# Antibody Fv variants against a Bacillota acylphosphatase

An arginine projects from a helix of the target, a Bacillota acylphosphatase, beside a glycine-containing loop. The site also takes in lysines, a second arginine and several aromatic side chains.

Target sequence: MIRERLIISGNISEGGIRYFVQMKSSTLSLSGYVKRGLEGDIIVEAQGEKENIDKLKEKLKIGNGFFKVSEIKAEKIDIVSGEKFFAIK

Starting Fv: VH: QVQLVQSGAEVKKPGSSVKVSCKASGYTFTDLLIHWVRQAPGQGLEWMGEINPEDGVTDYNQRFKGRVTITADESTSTAYMELSSLRSEDTAVYYCARPYTRQSTYLAIWGQGTLVTVSS VL: DIVMTQTPLSLSVTPGQPASISCRSSQSLGPFERNKVLHWYLQKPGQSPQLLIYEASNRASGVPDRFSGSGSGTDFTLKISRVEAEDVGVYYCMQSGFQKYTFGQGTKLEIK

Folding the sequences together gives this model.
Amino acid sequence: MIRERLIISGNISEGGIRYFVQMKSSTLSLSGYVKRGLEGDIIVEAQGEKENIDKLKEKLKIGNGFFKVSEIKAEKIDIVSGEKFFAIK
Amino acid sequence: QVQLVQSGAEVKKPGSSVKVSCKASGYTFTDLLIHWVRQAPGQGLEWMGEINPEDGVTDYNQRFKGRVTITADESTSTAYMELSSLRSEDTAVYYCARPYTRQSTYLAIWGQGTLVTVSS
Amino acid sequence: DIVMTQTPLSLSVTPGQPASISCRSSQSLGPFERNKVLHWYLQKPGQSPQLLIYEASNRASGVPDRFSGSGSGTDFTLKISRVEAEDVGVYYCMQSGFQKYTFGQGTKLEIK
């Protein structure tokens, strides 16, 4: 079990990326949250199995046909104990 | 009980600004986005934007982006929507709303609405 | 923008009769969960909108079981099996799958 912060950039101001991340993360048994950052980027903190965080990154690069991710910066961060759900902020 | 209580009706002149408040109670204010939706007389609903009260980050309908400012005051659990350069077509009822949970996107709890009338 | 188109825009129904309202989106609403981003609201006369159906088919708390929702992709339907007097108002569909939420134009329901 690990936690990563993802900083996501691209053509992502519209196209439902926050909802996409929440649904995919929940299906992958990840906890954490997604929110829009101050610079228009998308910030994700995802906690769970490394393999499932990597799958989330793969799904983001594929997208939903409406948003386009150009870059994902990832950083390992401390886990949050007792976190059960994936939120949209 | 969870409530969103809005400020009272306002009458404004064209070119002025209005600031509508939305006081939240019964839950942790910073946990959920606050959305703003308006409804002109006899018309449908139009989403204006949202705010994350935890960090103040907003997202606006581009139609209003140059004129709308949404803010939140954590200490009073109150969100605000300010619309500037008012025109007569901005006459509407303005609603604040929130989702049901952190995992929901549908607007489950609505304020009572604030009528803003713009007339010369 | 995702355009939500409701039909009909107005209904006049004899009490006890069924009613059906259609909502169509200009694009598919979910590449992964077709139903999760389409919702229905009722605005009774003089009131704020209230959530009626969430995620296409789930009734909100306190909503009678004569209301049902269905659909997927671009086509969604709200049905009232037996219309009652308290059902009067304007019904709106709404999509929440894109950051810019959009509503249908509304369907006004009246009693004959």

Binder residues carry H: for the heavy chain or L: for the light chain, and target residues have no prefix. Numbering is sequential along each chain and follows no antibody scheme. All structures and outcomes here are computed rather than measured, and real binding may differ.

Variant 1. The edit H:E50R reverses the charge of H:Glu50 in CDR-H2, which forms a salt bridge with the helix arginine, Arg18. Honestly, the mutant looks like a large step backward in predicted binding. It has no reliable pose, plausibly because two positive side chains now face each other. The starting Fv remains the parent sequence, the best so far and the basis for comparison.

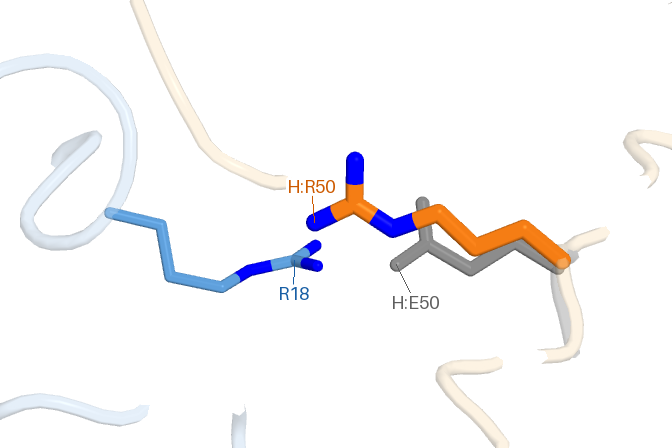
H:E50R laid onto the parent's pose near Arg18, with the old side chain gray, the new one orange and the target blue. In every panel, a dashed line is a polar contact in that particular model; the text goes by what most predictions agree on, which may be fewer bonds.

Variant 2. H:E54A removes a CDR-H2 acid that pairs with Lys89, and H:D59E lengthens another that pairs with Arg36. Predicted affinity goes down sharply. The complex cannot be modelled with confidence, so no contacts show which edit is responsible. Neither is kept.

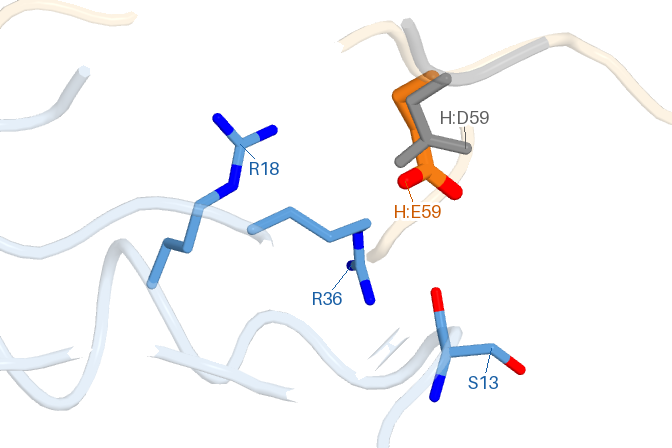
H:D59E laid onto the parent's pose, with Ser13, Arg18 and Arg36.

Variant 3. H:R102E changes a CDR-H3 arginine that rests against Ala87 and shares a backbone-to-backbone hydrogen bond with Ile88. With this edit in place, the Fv is predicted to bind far better. H:Glu102 keeps the backbone bond, loses the Ala87 contact and gains no new partner. The benefit may be electrostatic, since an acid should suit the surroundings of Lys89 better than an arginine does. The edit joins the parent sequence.

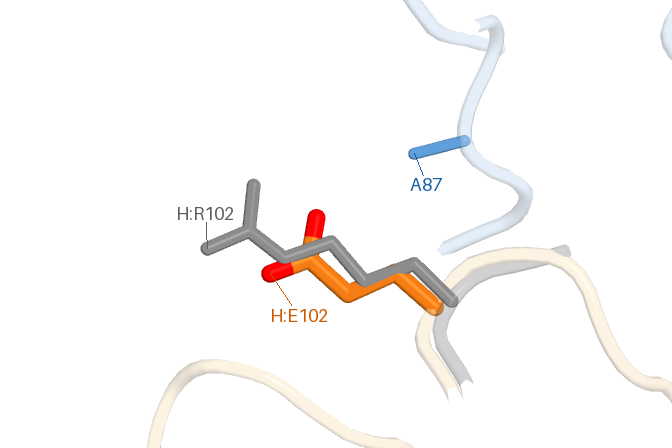
H:R102E beside Ala87.

Variant 4. H:D59P replaces the aspartate paired with Arg36, while L:Q99D replaces a CDR-L3 glutamine that hydrogen-bonds to Arg18. The pair, when placed in the parent sequence, favorably shifts predicted binding. H:Pro59 lies against Arg36, and L:Asp99 takes over the salt bridge to it, also touching Glu14 and hydrogen-bonding to the backbone of Gly15 and Gly16. Elsewhere, H:Gln103 gains a backbone hydrogen bond with Gln22. A short carboxylate seems well suited to the exposed backbone of this loop, though the two edits' contributions cannot be separated. Both carry forward.

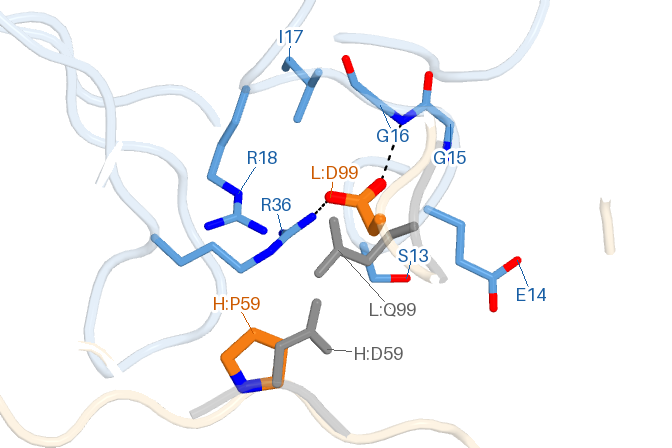
L:Q99D and H:D59P with Arg36 and the stretch from Ser13 to Arg18.

Variant 5. L:N35G removes the side chain of a CDR-L1 asparagine that has no consistent contact with the target. The modelled grip neither tightens nor loosens appreciably. Glycine finds no partner either, which probably explains the indifference. The parent sequence stands.

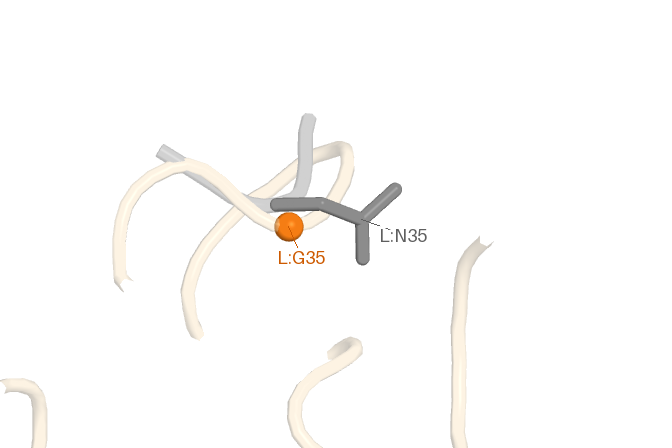
L:N35G, with no target residue near enough to draw.

Variant 6. H:N52D puts an acid where a CDR-H2 asparagine grazes Lys35 and Lys89, and H:E54Y replaces the glutamate paired with Lys89. The computed verdict is greatly reduced binding. H:Asp52 bridges to both lysines, but H:Tyr54 makes no lasting contact and the pose shifts. H:Glu50 trades Arg18 for Arg36, H:Val57 moves from Arg36 to Lys35, and H:Gln103 loses its bond with Gln22. The rearrangement may cost more than the new salt bridges return. Both edits are dropped.

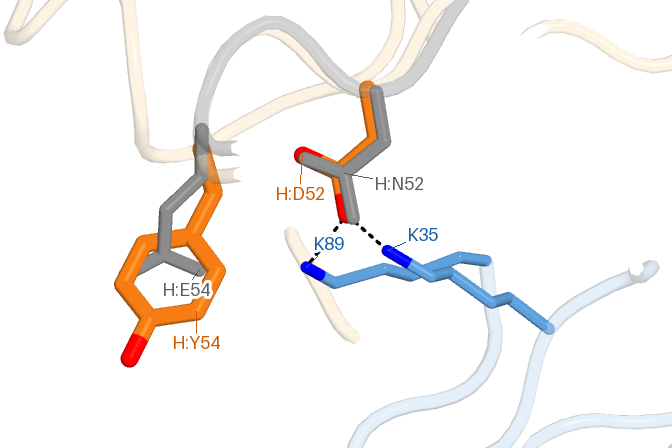
H:N52D and H:E54Y with Lys35 and Lys89, the parent laid onto the variant's pose.

Variant 7. H:E50D shortens the acid paired with Arg18, and L:E33D shortens a CDR-L1 acid that leans on Met23. In the prediction, this mutant looks like a wash. H:Asp50 pairs with Arg36 instead, L:Asp33 loses steady touch with the target, and the bridge from H:Glu54 to Lys89 disappears. An acid at H:50 may be able to serve either arginine, and the other lost contacts appear dispensable here. The parent sequence is unchanged.

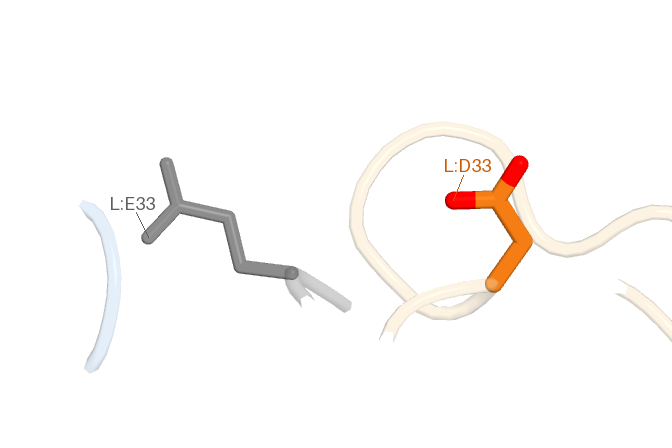
L:E33D, with the parent laid onto the variant's pose and no target residue within drawing range.

Variant 8. H:N52K replaces the asparagine at the edge of Lys35 and Lys89, and L:Q27V replaces a CDR-L1 glutamine lying against Phe66. Predicted affinity falls steeply, and no dependable pose emerges. Repulsion among three lysines is a reasonable suspect, but the valine is not tested alone. Neither edit is retained.

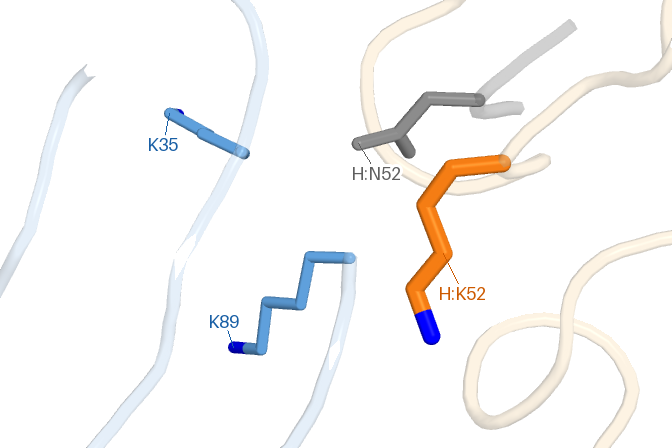
H:N52K near Lys35 and Lys89.

Variant 9. H:P59Y exchanges the proline against Arg36 for tyrosine, and L:R34D reverses a CDR-L1 charge that has no regular target partner. With both in place, the Fv is expected to bind better. H:Tyr59 contacts Arg36 and Ser13 and hydrogen-bonds to the Ser13 backbone, while L:Asp34 remains unpartnered. H:Glu50 adds a bridge to Arg36, L:Pro31 meets Phe66, and L:Phe32 meets Gly16. Tyrosine plausibly helps by offering the arginine a broad ring while reaching the loop, although the charge change at L:34 could also contribute from a distance. Both edits enter the parent sequence.

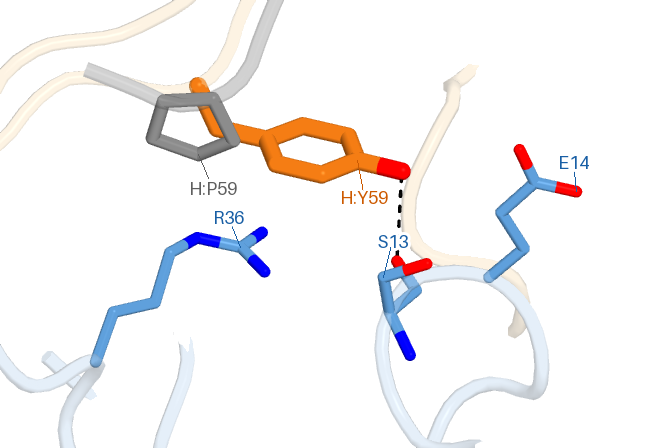
H:P59Y with Ser13, Glu14 and Arg36.

Variant 10. H:N52W enlarges the residue that brushes Lys35 and Lys89, and H:E102W replaces the glutamate whose backbone bonds to Ile88. Together they unfavorably shift modelled binding. H:Trp52 lies against Lys89, and H:Trp102 touches Ala87 while preserving the backbone bond. The added packing does not explain the decline. Losing the negative charge at H:102 might, as might the bulk at H:52. Both edits are set aside.

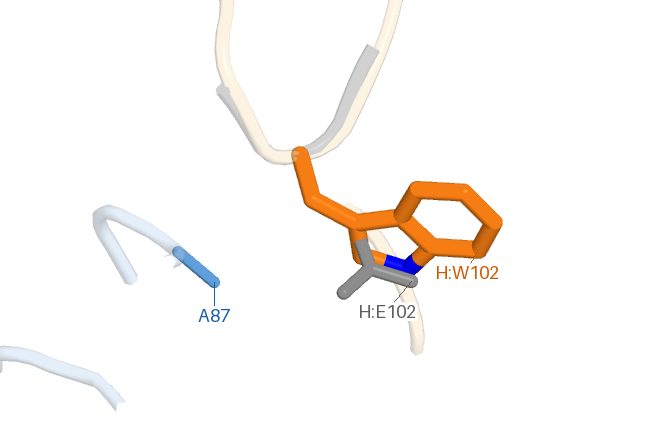
H:E102W beside Ala87.

Variant 11. H:E50M puts a neutral side chain of similar length in place of the glutamate that now bridges Arg18 and Arg36. The predicted grip loosens greatly, and the pose becomes uncertain. Since methionine and arginine both fare badly here while the aspartate variant holds level, negative charge is probably what the position needs. H:Glu50 stays.

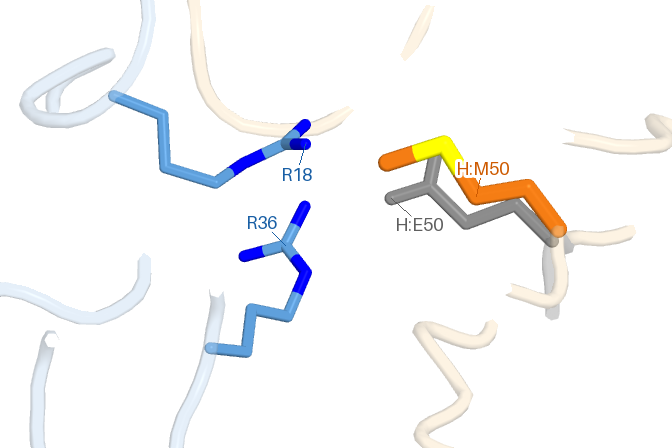
H:E50M laid onto the parent's pose, with Arg18 and Arg36.

Variant 12. H:E54R reverses the charge of the glutamate paired with Lys89. The computed verdict is essentially unchanged binding. H:Arg54 sits near the like-charged Lys89, but that lysine gains a salt bridge with H:Glu102, which may compensate. The edit is not carried forward.

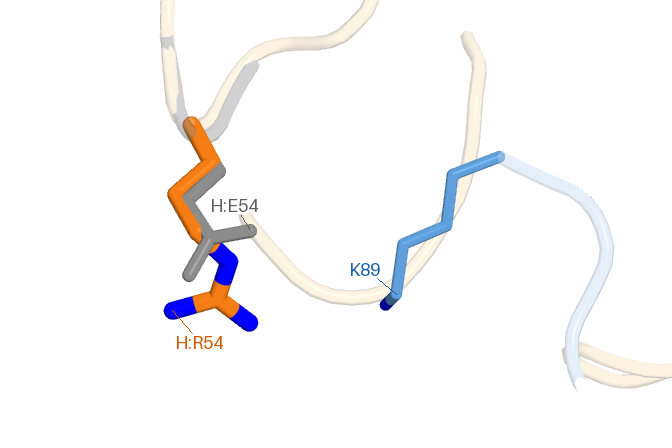
H:E54R beside Lys89.

Variant 13. L:S28F places an aromatic ring where a CDR-L1 serine only skims Phe66. Honestly, the mutant looks like a wash in predicted binding. L:Phe28 also makes only glancing contact with Phe66, so the ring probably buries little extra surface. The parent sequence keeps its serine.

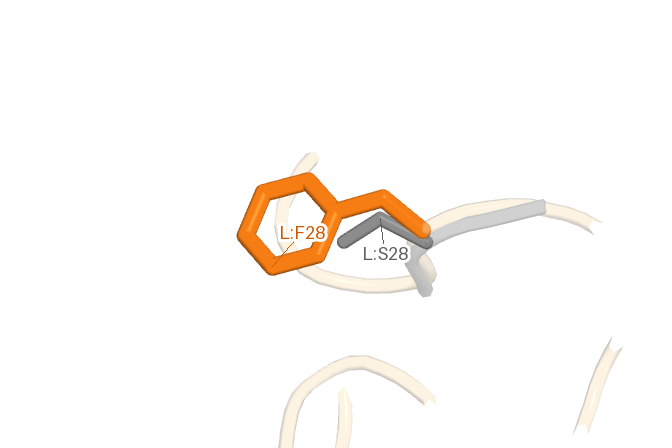
L:S28F, with no target residue close enough to show.

Variant 14. H:Y59R replaces the tyrosine that contacts Ser13 and Arg36 and bonds to the Ser13 backbone. Predicted affinity goes down by a wide margin. H:Arg59 retains the hydrogen bond and the Arg36 contact but brings positive charge close to Arg18 and Arg36. H:Glu50 loses its bridge to Arg36 and L:Gln27 leaves Phe66, while L:Asp99 gains a bridge to Arg18. Repulsion likely unsettles the pairing around the two target arginines. The tyrosine stays.

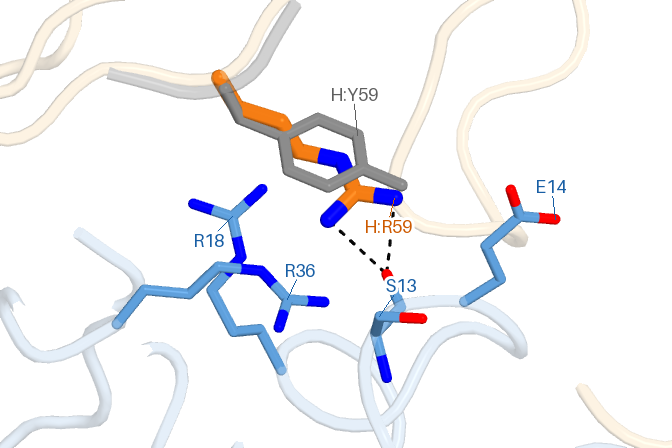
H:Y59R with Ser13, Glu14, Arg18 and Arg36.

Variant 15. H:Y59R again replaces the tyrosine against Ser13 and Arg36, now alongside L:F32T, which removes a CDR-L1 ring touching Gly16, Tyr19 and Phe66. With these edits in place, the Fv is predicted to bind worse. H:Arg59 makes the same contacts as before, H:Glu50 again loses Arg36, L:Thr32 has no stable partner, and L:Pro31 leaves Phe66. L:Asp99 gives up Glu14 but settles against Gly16, bonds to the Ile17 backbone and pairs with Arg18. Charge repulsion remains the likely cause. The drop is smaller than with H:Y59R alone, so this variant gives no evidence that the L:Phe32 ring is essential. Neither edit is kept.

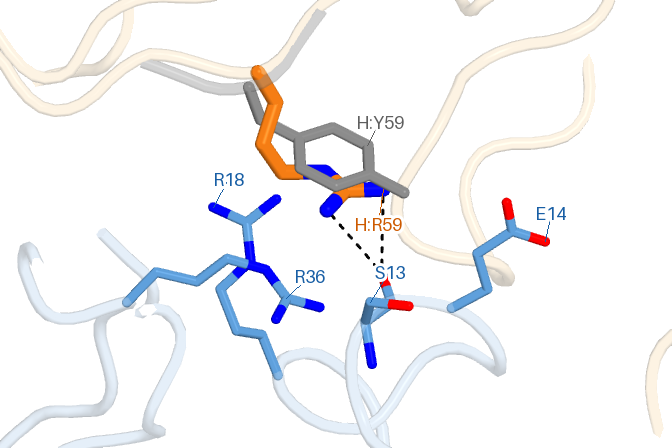
H:Y59R in the double variant, with Ser13, Glu14, Arg18 and Arg36.

The best design overall is variant 9, which differs from the start by H:D59Y, H:R102E, L:R34D and L:Q99D. Its predicted binding is far better than that of the starting Fv, and its interface is modelled with confidence.

Final Fv: VH: QVQLVQSGAEVKKPGSSVKVSCKASGYTFTDLLIHWVRQAPGQGLEWMGEINPEDGVTYYNQRFKGRVTITADESTSTAYMELSSLRSEDTAVYYCARPYTEQSTYLAIWGQGTLVTVSS VL: DIVMTQTPLSLSVTPGQPASISCRSSQSLGPFEDNKVLHWYLQKPGQSPQLLIYEASNRASGVPDRFSGSGSGTDFTLKISRVEAEDVGVYYCMQSGFDKYTFGQGTKLEIK

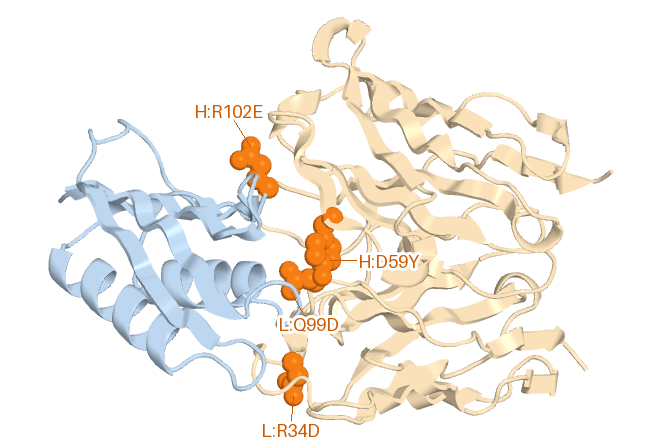
The final complex, with the target pale blue, the binder pale orange and the side chains that differ from the start as orange spheres.

Against this target, the predictions favor acids facing Arg18 and Arg36. The clearest case is H:50, where glutamate bridges both. Tyrosine at H:59 and aspartate at L:99 each link Arg36 to the backbone of the loop from Ser13 to Gly16, though each enters with a companion edit. At H:102, the backbone bond to Ile88 persists with every side chain tried, and glutamate is strongly preferred to arginine.

Around this core, H:Asp55 pairs with Lys35, H:Leu33 lies against Lys89, and L:Phe32 and L:Phe98 between them cover the loop glycines, Tyr19 and Phe66. None of these is tested alone. Arginine at H:54, phenylalanine at L:28 and glycine at L:35 are tolerated without benefit. The predictions disfavor removing the acid at H:50 or placing positive charge at H:50, H:59 or H:102. They also favor leaving H:Asn52 as it is, with the caveat that every variant altering it carries a second edit.